A helical surface that mixes exposed leucines and valines with long, charged side chains poses an awkward chemical problem: a binder has to cover the hydrocarbon while leaving each charge with water or a partner. Here that surface belongs to a Sel1 repeat protein from Acidovorax sp. Leaf78, and the binder is a nanobody. All structures and binding effects described come from computation, not experiment.

The target sequence is: MMNLGFFYDEGLGTPASKHLAKIWYRKARHAGDFVASNNLAILFRERHAHRSSFHWFRKAALDGDGDAWVELAKCHLKGSGTSLSAARARECLRRAMRSRFITPAGREEAQALLRVQGVLQSLRYRRS

The starting nanobody is: QVQLVESGGGLVQAGGSLRLSCAASGYTSGIALIGWYRQAPGKERELVAGIVRIIDTTYYADSVKGRFTISRDNAKNTVYLQMNSLKPEDTAVYYCAALLYKRPDKLYWGQGTQVTVSS

Co-folded model of the target and the binder:
Amino acid sequence: MMNLGFFYDEGLGTPASKHLAKIWYRKARHAGDFVASNNLAILFRERHAHRSSFHWFRKAALDGDGDAWVELAKCHLKGSGTSLSAARARECLRRAMRSRFITPAGREEAQALLRVQGVLQSLRYRRS
Amino acid sequence: QVQLVESGGGLVQAGGSLRLSCAASGYTSGIALIGWYRQAPGKERELVAGIVRIIDTTYYADSVKGRFTISRDNAKNTVYLQMNSLKPEDTAVYYCAALLYKRPDKLYWGQGTQVTVSS
């Protein structure tokens, strides 16, 4: 969102570049509700304030940020700022996959984490 | 074209130790999961230990916790399984396996290395 001017300042003047800028401009308008929350979440994570980081990632995710859903899933898988929960991580990843506002990298990461969870889930079930 | 090459298997007495190595090559984008599976005669292949690279976290089957340690040497692209206090029930073919970011629906497998624990 705040970097829309950055795209124009980088001289993206081709028709494909202008189409991509319009897509990012639309995303920036919708993302206004969660950009501040993402920035706060990252700031708190850098300060090792993991509960606060989790809180602000959660606000960004609920406002529609698919990349924030992936970050919440990681928190649940590590017990960072929240209790360790494979089930909550899996739900966060499914929401990330359904989000209209997720980067290609975030989508790839969500897909990989879902597959990893499937592998780890089979380990747990095979013990019984 | 990922290649996983295992080494370190063999015959060992109960209570002994072995260290398995898996050298990984032929990948460029990244491994989401790399770890060790085993398959005992008449049983299904099961995950023994794994490293989830995305979250830098290790996982162990309950049957090996406290006895086995998985580790990685990033400079050598090698994953190790240190197996201590071995029991006859650890006898199996051990396979290195990897899940890639770009092919999350497919596990890549090594050829396997036999571990036999005699009592």

Numbering runs sequentially along each chain, without an antibody scheme. At the outset, Leu33 in the nanobody's CDR1 rests on target Val119. In CDR2, Val52 meets target Val116, Ile54 meets Glu109 and Leu113, Ile55 lies across Lys74, Leu77 and Lys78, and Tyr59 covers Leu120. CDR3 sets Leu99, Tyr101 and Pro104 along the target stretch from Glu109 to Val116, while framework residues Arg45, Leu47 and Asp62 reach the target's C-terminal tail.

The first round tries T57K in CDR2, where the threonine only grazes target Lys78. The mutation is predicted to boost binding and is kept. Lys57 donates a hydrogen bond to the backbone of target Leu77, probably because it can reach a carbonyl that threonine cannot. Elsewhere, binder Leu33 gains contact with target Val116, and binder Leu47 with target Leu120.

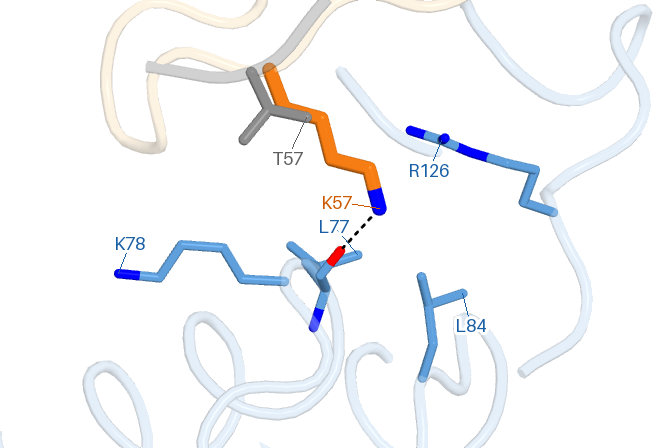
T57K is shown with the old side chain in gray, the new one in orange, and target Leu77, Lys78, Leu84 and Arg126 in blue. Dashes in these pictures mark polar contacts in a single prediction; the text follows the consensus of the predictions, so the two can differ.

Next comes Y101R in CDR3, replacing a ring that now lies against target Ala112. By the score, this is far inferior to the best design so far. No reliable pose emerges. Although target Glu108 and Glu109 are nearby, the immediate partner is a methyl group, which probably suits a ring better than a charge.

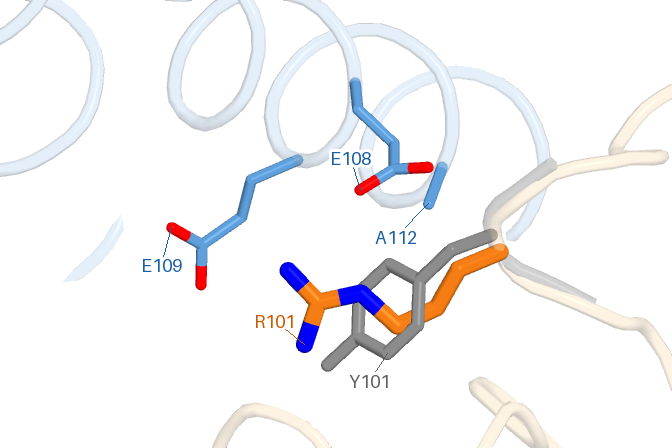
Y101R is shown beside target Glu108, Glu109 and Ala112.

L99G removes the CDR3 side chain that leans on target Arg115 and Val116. Predicted binding is greatly diminished, and the nanobody cannot be placed with confidence. Glycine would leave the valine less covered and make the loop more flexible, and either could be costly.

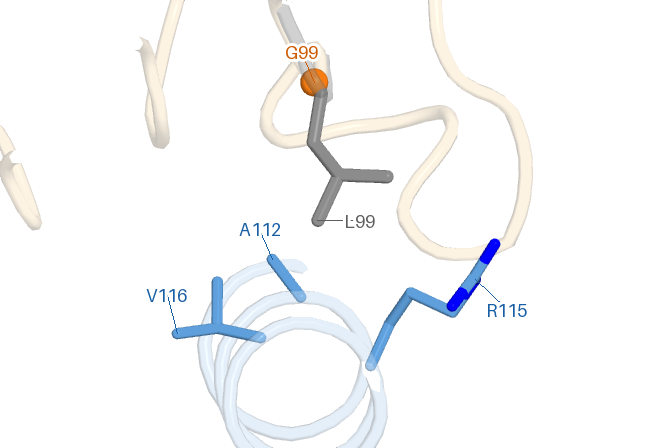
L99G is laid onto the earlier design's pose, with target Ala112, Arg115 and Val116.

In round four the mutation is P104A. This CDR3 proline touches target Gln111 and Arg115, and its backbone hydrogen-bonds to that arginine. The variant is inferior by the score, so proline stays. Ala104 keeps the hydrogen bond but packs against target Ala112 instead, which suggests that the ring was contributing its own packing or its stiffness.

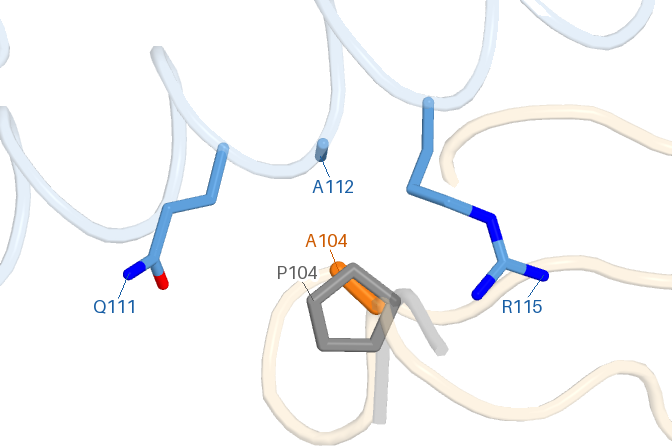
P104A appears with target Gln111, Ala112 and Arg115.

I54G/Y59E changes two CDR2 residues together: Ile54, now in contact with target Lys74, Glu109 and Leu113, and Tyr59, which sits on target Leu120. The pair is predicted to diminish binding sharply and yields no trustworthy structure. Both mutations take away nonpolar surface opposite a leucine, but their shares of the loss cannot be separated.

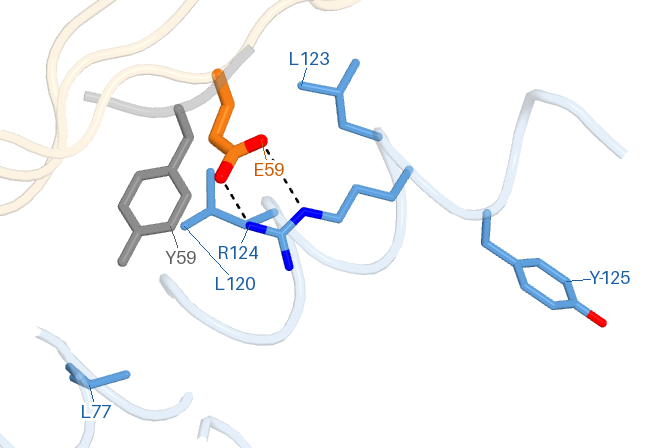
Y59E is shown among target Leu77, Leu120, Leu123, Arg124 and Tyr125.

With Y101P, the tyrosine against target Ala112 is replaced again. This variant is superior by the score and becomes the best design so far, with Lys57 retained. Pro101 still touches Ala112, while binder Leu47 loses its contact with target Leu120. The contacts alone do not explain the gain. Perhaps a compact, uncharged ring is enough to cover the alanine and also steadies CDR3.

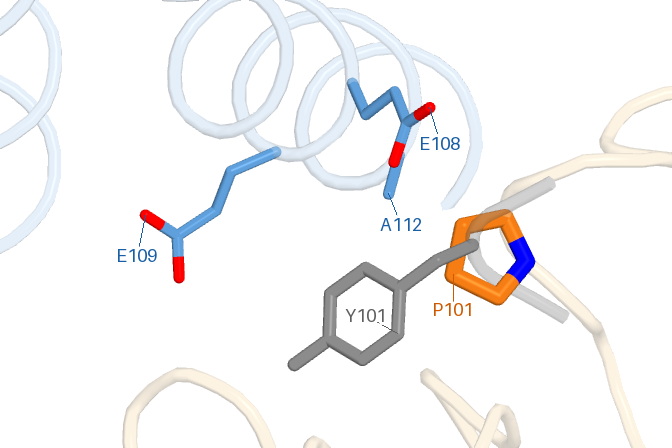
Y101P is drawn next to target Glu108, Glu109 and Ala112.

Round seven makes Y59D on its own, exchanging the aromatic ring over target Leu120 for a short acid. Modelled binding diminishes steeply, and no dependable pose is found. A carboxylate is expensive to strip of water and gets nothing back from a leucine, a likely problem for the earlier glutamate too.

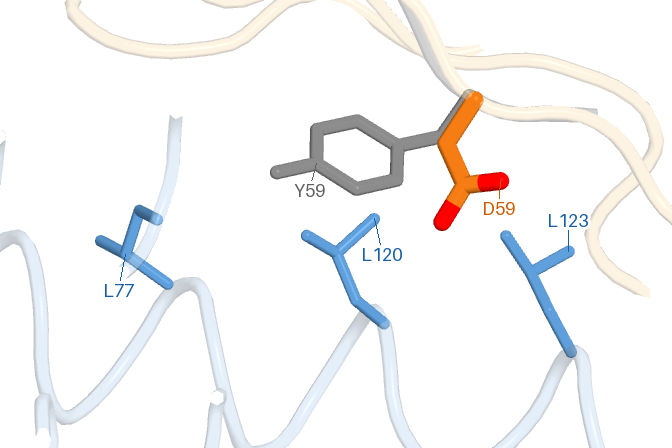
Y59D is overlaid on the earlier design's pose, near target Leu77, Leu120 and Leu123.

I55S/L99G alters the isoleucine spanning target Lys74, Leu77 and Lys78, along with the leucine on target Arg115 and Val116. The result is far inferior by the score, with its placement uncertain. Since L99G already did comparable harm alone, this says little about serine at position 55.

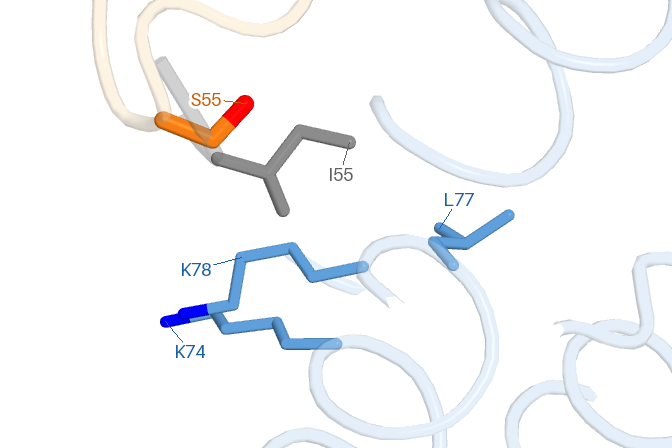
I55S is laid onto the earlier design's pose, alongside target Lys74, Leu77 and Lys78.

I54L moves a single methyl branch in the residue that contacts target Lys74, Glu109 and Leu113. The change is predicted to boost binding, and it joins Lys57 and Pro101. Leu54 holds on to Glu109 and Leu113 but no longer touches Lys74. With no new partner to account for the gain, one can only infer that leucine's shape settles more comfortably here.

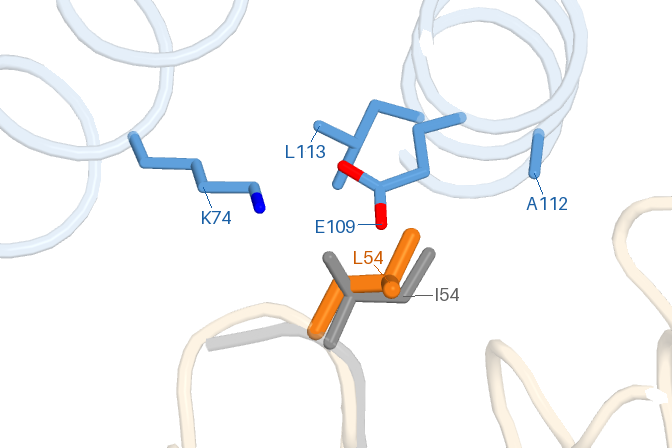
I54L is shown facing target Lys74, Glu109, Ala112 and Leu113.

L54Q then puts an amide in place of that leucine, which lies on target Glu109 and Leu113. The score ranks it as far inferior. Gln54 keeps only Glu109, the nanobody shifts, and binder Pro104 comes away from target Gln111. Glutamine is about as large as leucine, so the likely cost is the lost hydrophobic contact with Leu113, which both isoleucine and leucine supply.

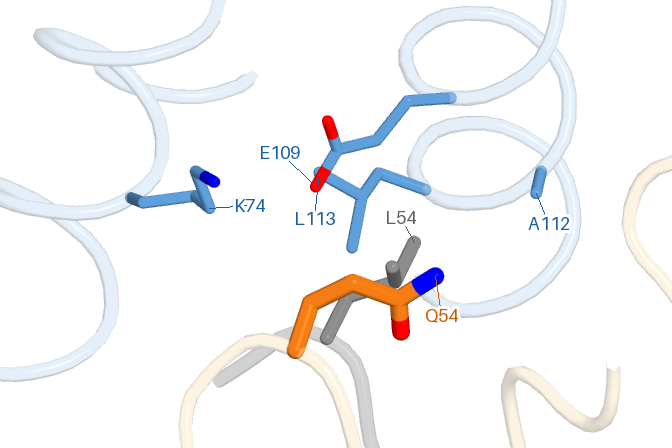
L54Q appears against target Lys74, Glu109, Ala112 and Leu113.

Round eleven brings A32F/L54V. Ala32 in CDR1 makes only glancing contact with target Ala112 and Val116, and Leu54 covers target Glu109 and Leu113. Together the mutations are predicted to diminish binding severely, leaving no convincing pose. Phenylalanine may crowd the helix, or valine may fall short of Leu113; neither effect is isolated.

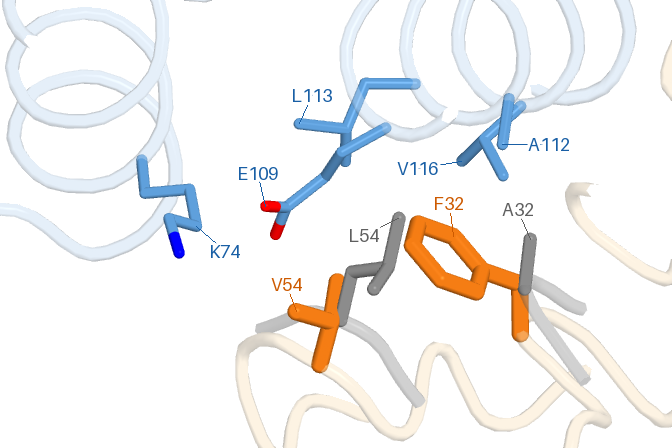
A32F/L54V is shown with target Lys74, Glu109, Ala112, Leu113 and Val116.

A32K changes just the alanine that skims target Ala112 and Val116. It too is far inferior by the score, and its position on the target is unresolved. A light contact need not mean spare room: this alanine probably faces a tight, nonpolar space that accommodates a long, charged side chain poorly.

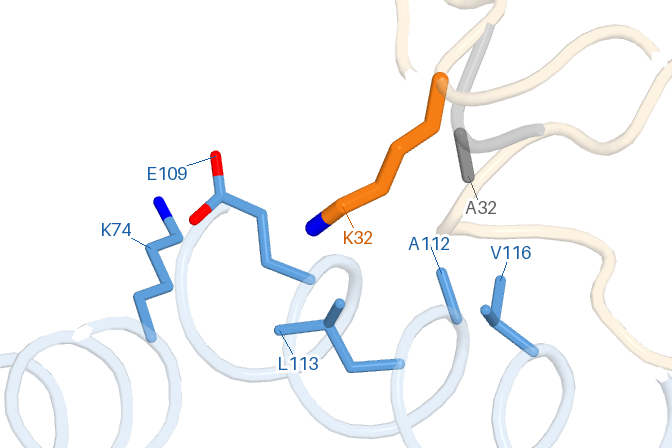
A32K is superimposed on the earlier design's pose, amid target Lys74, Glu109, Ala112, Leu113 and Val116.

P101R replaces the proline, which in the best design so far rests against target Glu108. Expected binding is much diminished, with no credible complex to inspect. Arginine has now fared badly in place of both tyrosine and proline. Neighboring acids evidently do not guarantee a useful salt bridge, and the position seems to prefer an uncharged ring.

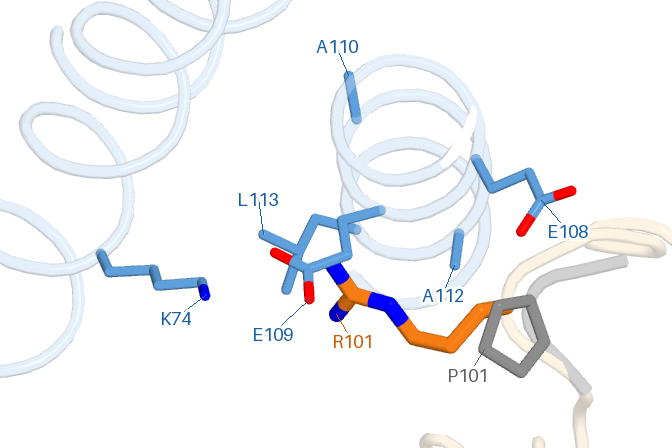
P101R is laid onto the earlier design's pose, with target Lys74, Glu108, Glu109, Ala110, Ala112 and Leu113.

L99A trims the leucine, at this stage touching target Ala112 and Arg115, to a methyl group. The variant proves far inferior by the score and has no well-defined pose. Alanine lacks glycine's unusual flexibility yet also loses heavily, so missing hydrophobic bulk is the simpler explanation for both.

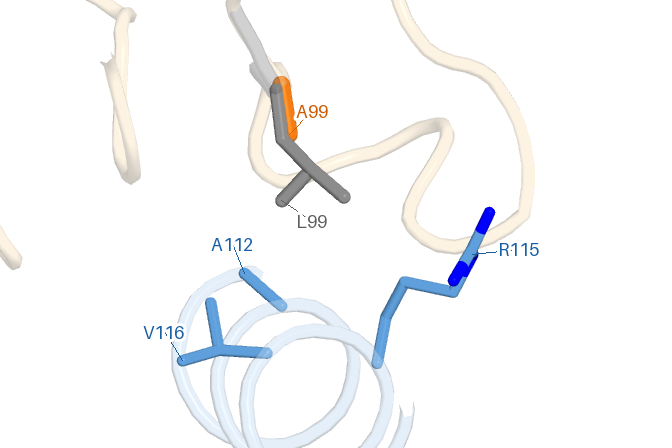
L99A is overlaid on the earlier design's pose, beside target Ala112, Arg115 and Val116.

In round fifteen, I55W puts an indole where isoleucine nestles against target Lys74, Leu77 and Lys78. This is predicted to diminish binding greatly, and no reliable arrangement results. The leucine and the hydrocarbon stems of the lysines probably form a seat that fits isoleucine but not a broad, rigid ring system.

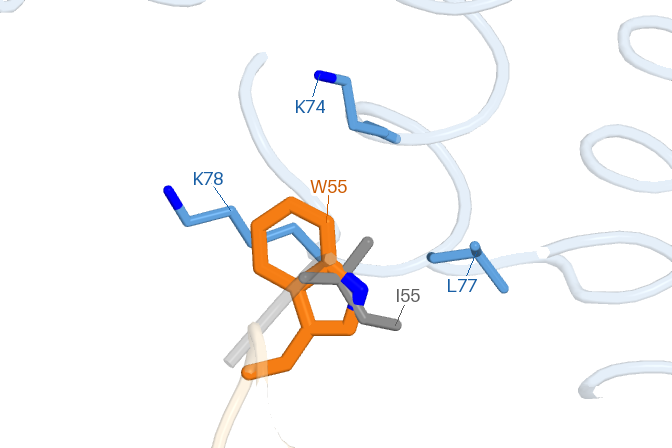
I55W is drawn with target Lys74, Leu77 and Lys78.

L33Y/P104G spans two loops. Leu33 currently contacts target Val116, while Pro104 touches target Gln111 and hydrogen-bonds through its backbone to Arg115. By the score, the combination is far inferior. The pose moves, with Tyr33 landing on target Leu120 and Gly104 keeping only the hydrogen bond. Binder Tyr37 picks up target Leu123, and binder Leu99 and Leu107 pick up Val119, but the salt bridge from binder Lys102 to target Glu108 breaks. The added packing apparently cannot pay for the rearrangement, though this round cannot assign it to either mutation.

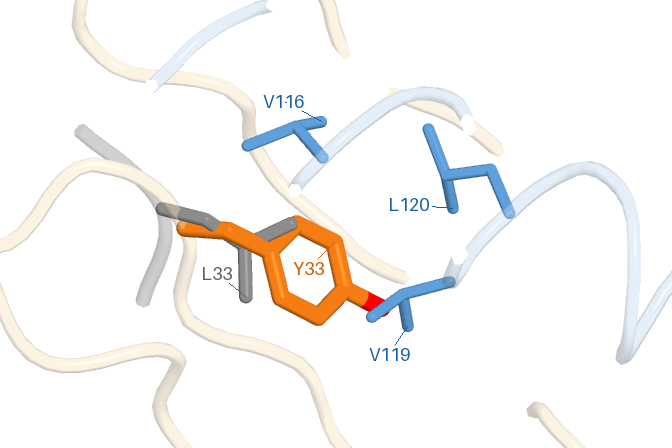
L33Y is shown near target Val116, Val119 and Leu120.

T58S/K106G changes a CDR2 threonine and a CDR3 lysine, neither in consistent contact with the target. The pair is predicted to boost binding, and both are carried forward. Ser58 still has no regular partner, and Gly106 merely brushes target Arg115. Nearby, however, binder Leu99 gains target Val119, and binder Pro101 gains Ala112 and a backbone hydrogen bond to Arg115. Binder Pro104 gives up its own bond to that arginine and its contact with Gln111. The benefit may be an indirect reseating of CDR3, with neither mutation individually credited.

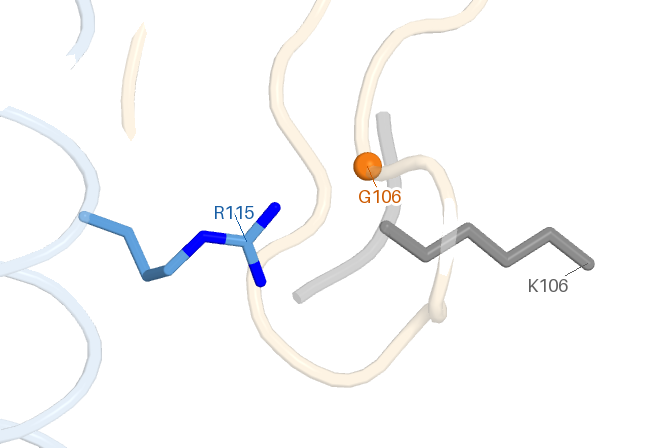
K106G appears beside target Arg115.

L33Y is then tried alone, on a leucine that now lies against target Val119. Predicted binding diminishes sharply. Tyr33 reaches both Val119 and Leu120, but the nanobody shifts again. Binder Leu107 gains Val119 and the backbone of binder Leu100 bonds to target Arg115, while Pro101 loses its hydrogen bond and its packing against target Ala112 and Arg115. The larger ring probably pushes the binder out of register, which would also fit the earlier double mutant.

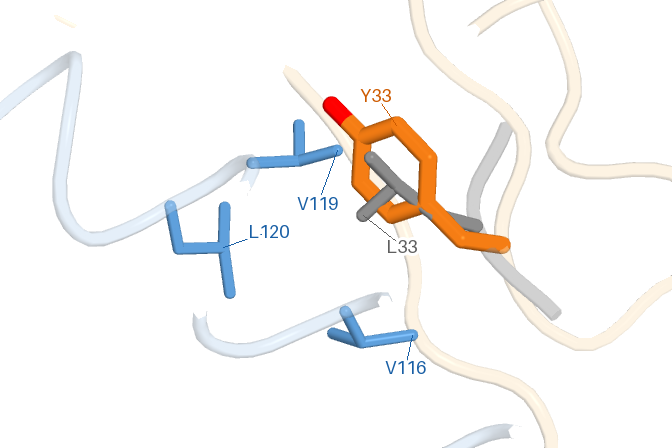
L33Y is drawn against target Val116, Val119 and Leu120.

The best design overall carries T57K/Y101P/I54L/T58S/K106G. It is far superior to the starting nanobody by the score, and its interface is predicted with confidence.

Its sequence is: QVQLVESGGGLVQAGGSLRLSCAASGYTSGIALIGWYRQAPGKERELVAGIVRLIDKSYYADSVKGRFTISRDNAKNTVYLQMNSLKPEDTAVYYCAALLPKRPDGLYWGQGTQVTVSS

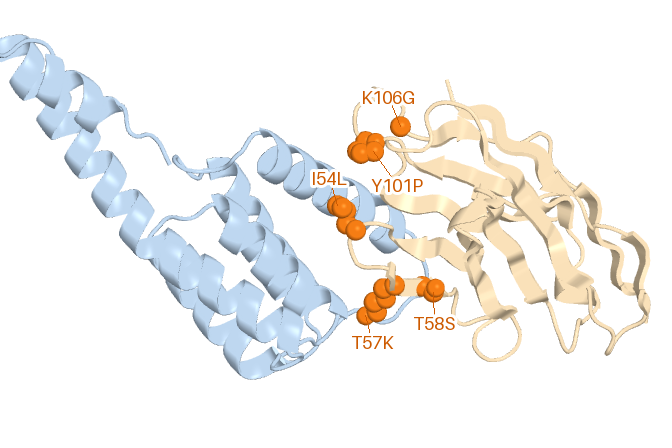
The whole final complex is shown with the target in pale blue, the binder in pale orange, and side chains that differ from the start as orange spheres.

What the predictions favor on this target is a close-fitting, mostly aliphatic cover for its nonpolar patch. Binder Leu54 lies on target Leu113, Ile55 on Leu77 and the flanking lysines, Leu33 on Val119, and Leu99 across Arg115, Val116 and Val119. Binder Tyr59 supplies an aromatic face for target Leu120 and Tyr125, and Pro101 a compact ring for Ala112. Binder Val52 and Leu47 extend the cover to target Val116 and Leu123, though neither is varied.

The favored design keeps its polar groups where they have specific partners: binder Lys57 with the backbone of target Leu77, the CDR3 backbone with target Arg115, and the untested binder Lys102 with target Glu108. Positions outside the contact surface also deserve attention, since they may alter how a loop sits.

The predictions argue for keeping binder Ala32 small and, on evidence from an earlier loop arrangement, for proline over alanine at 104. They disfavor shrinking Leu99, making position 54 polar, putting tyrosine at 33 or tryptophan at 55, and setting a charge against nonpolar surface, as with lysine at 32, aspartate at 59 or arginine at 101.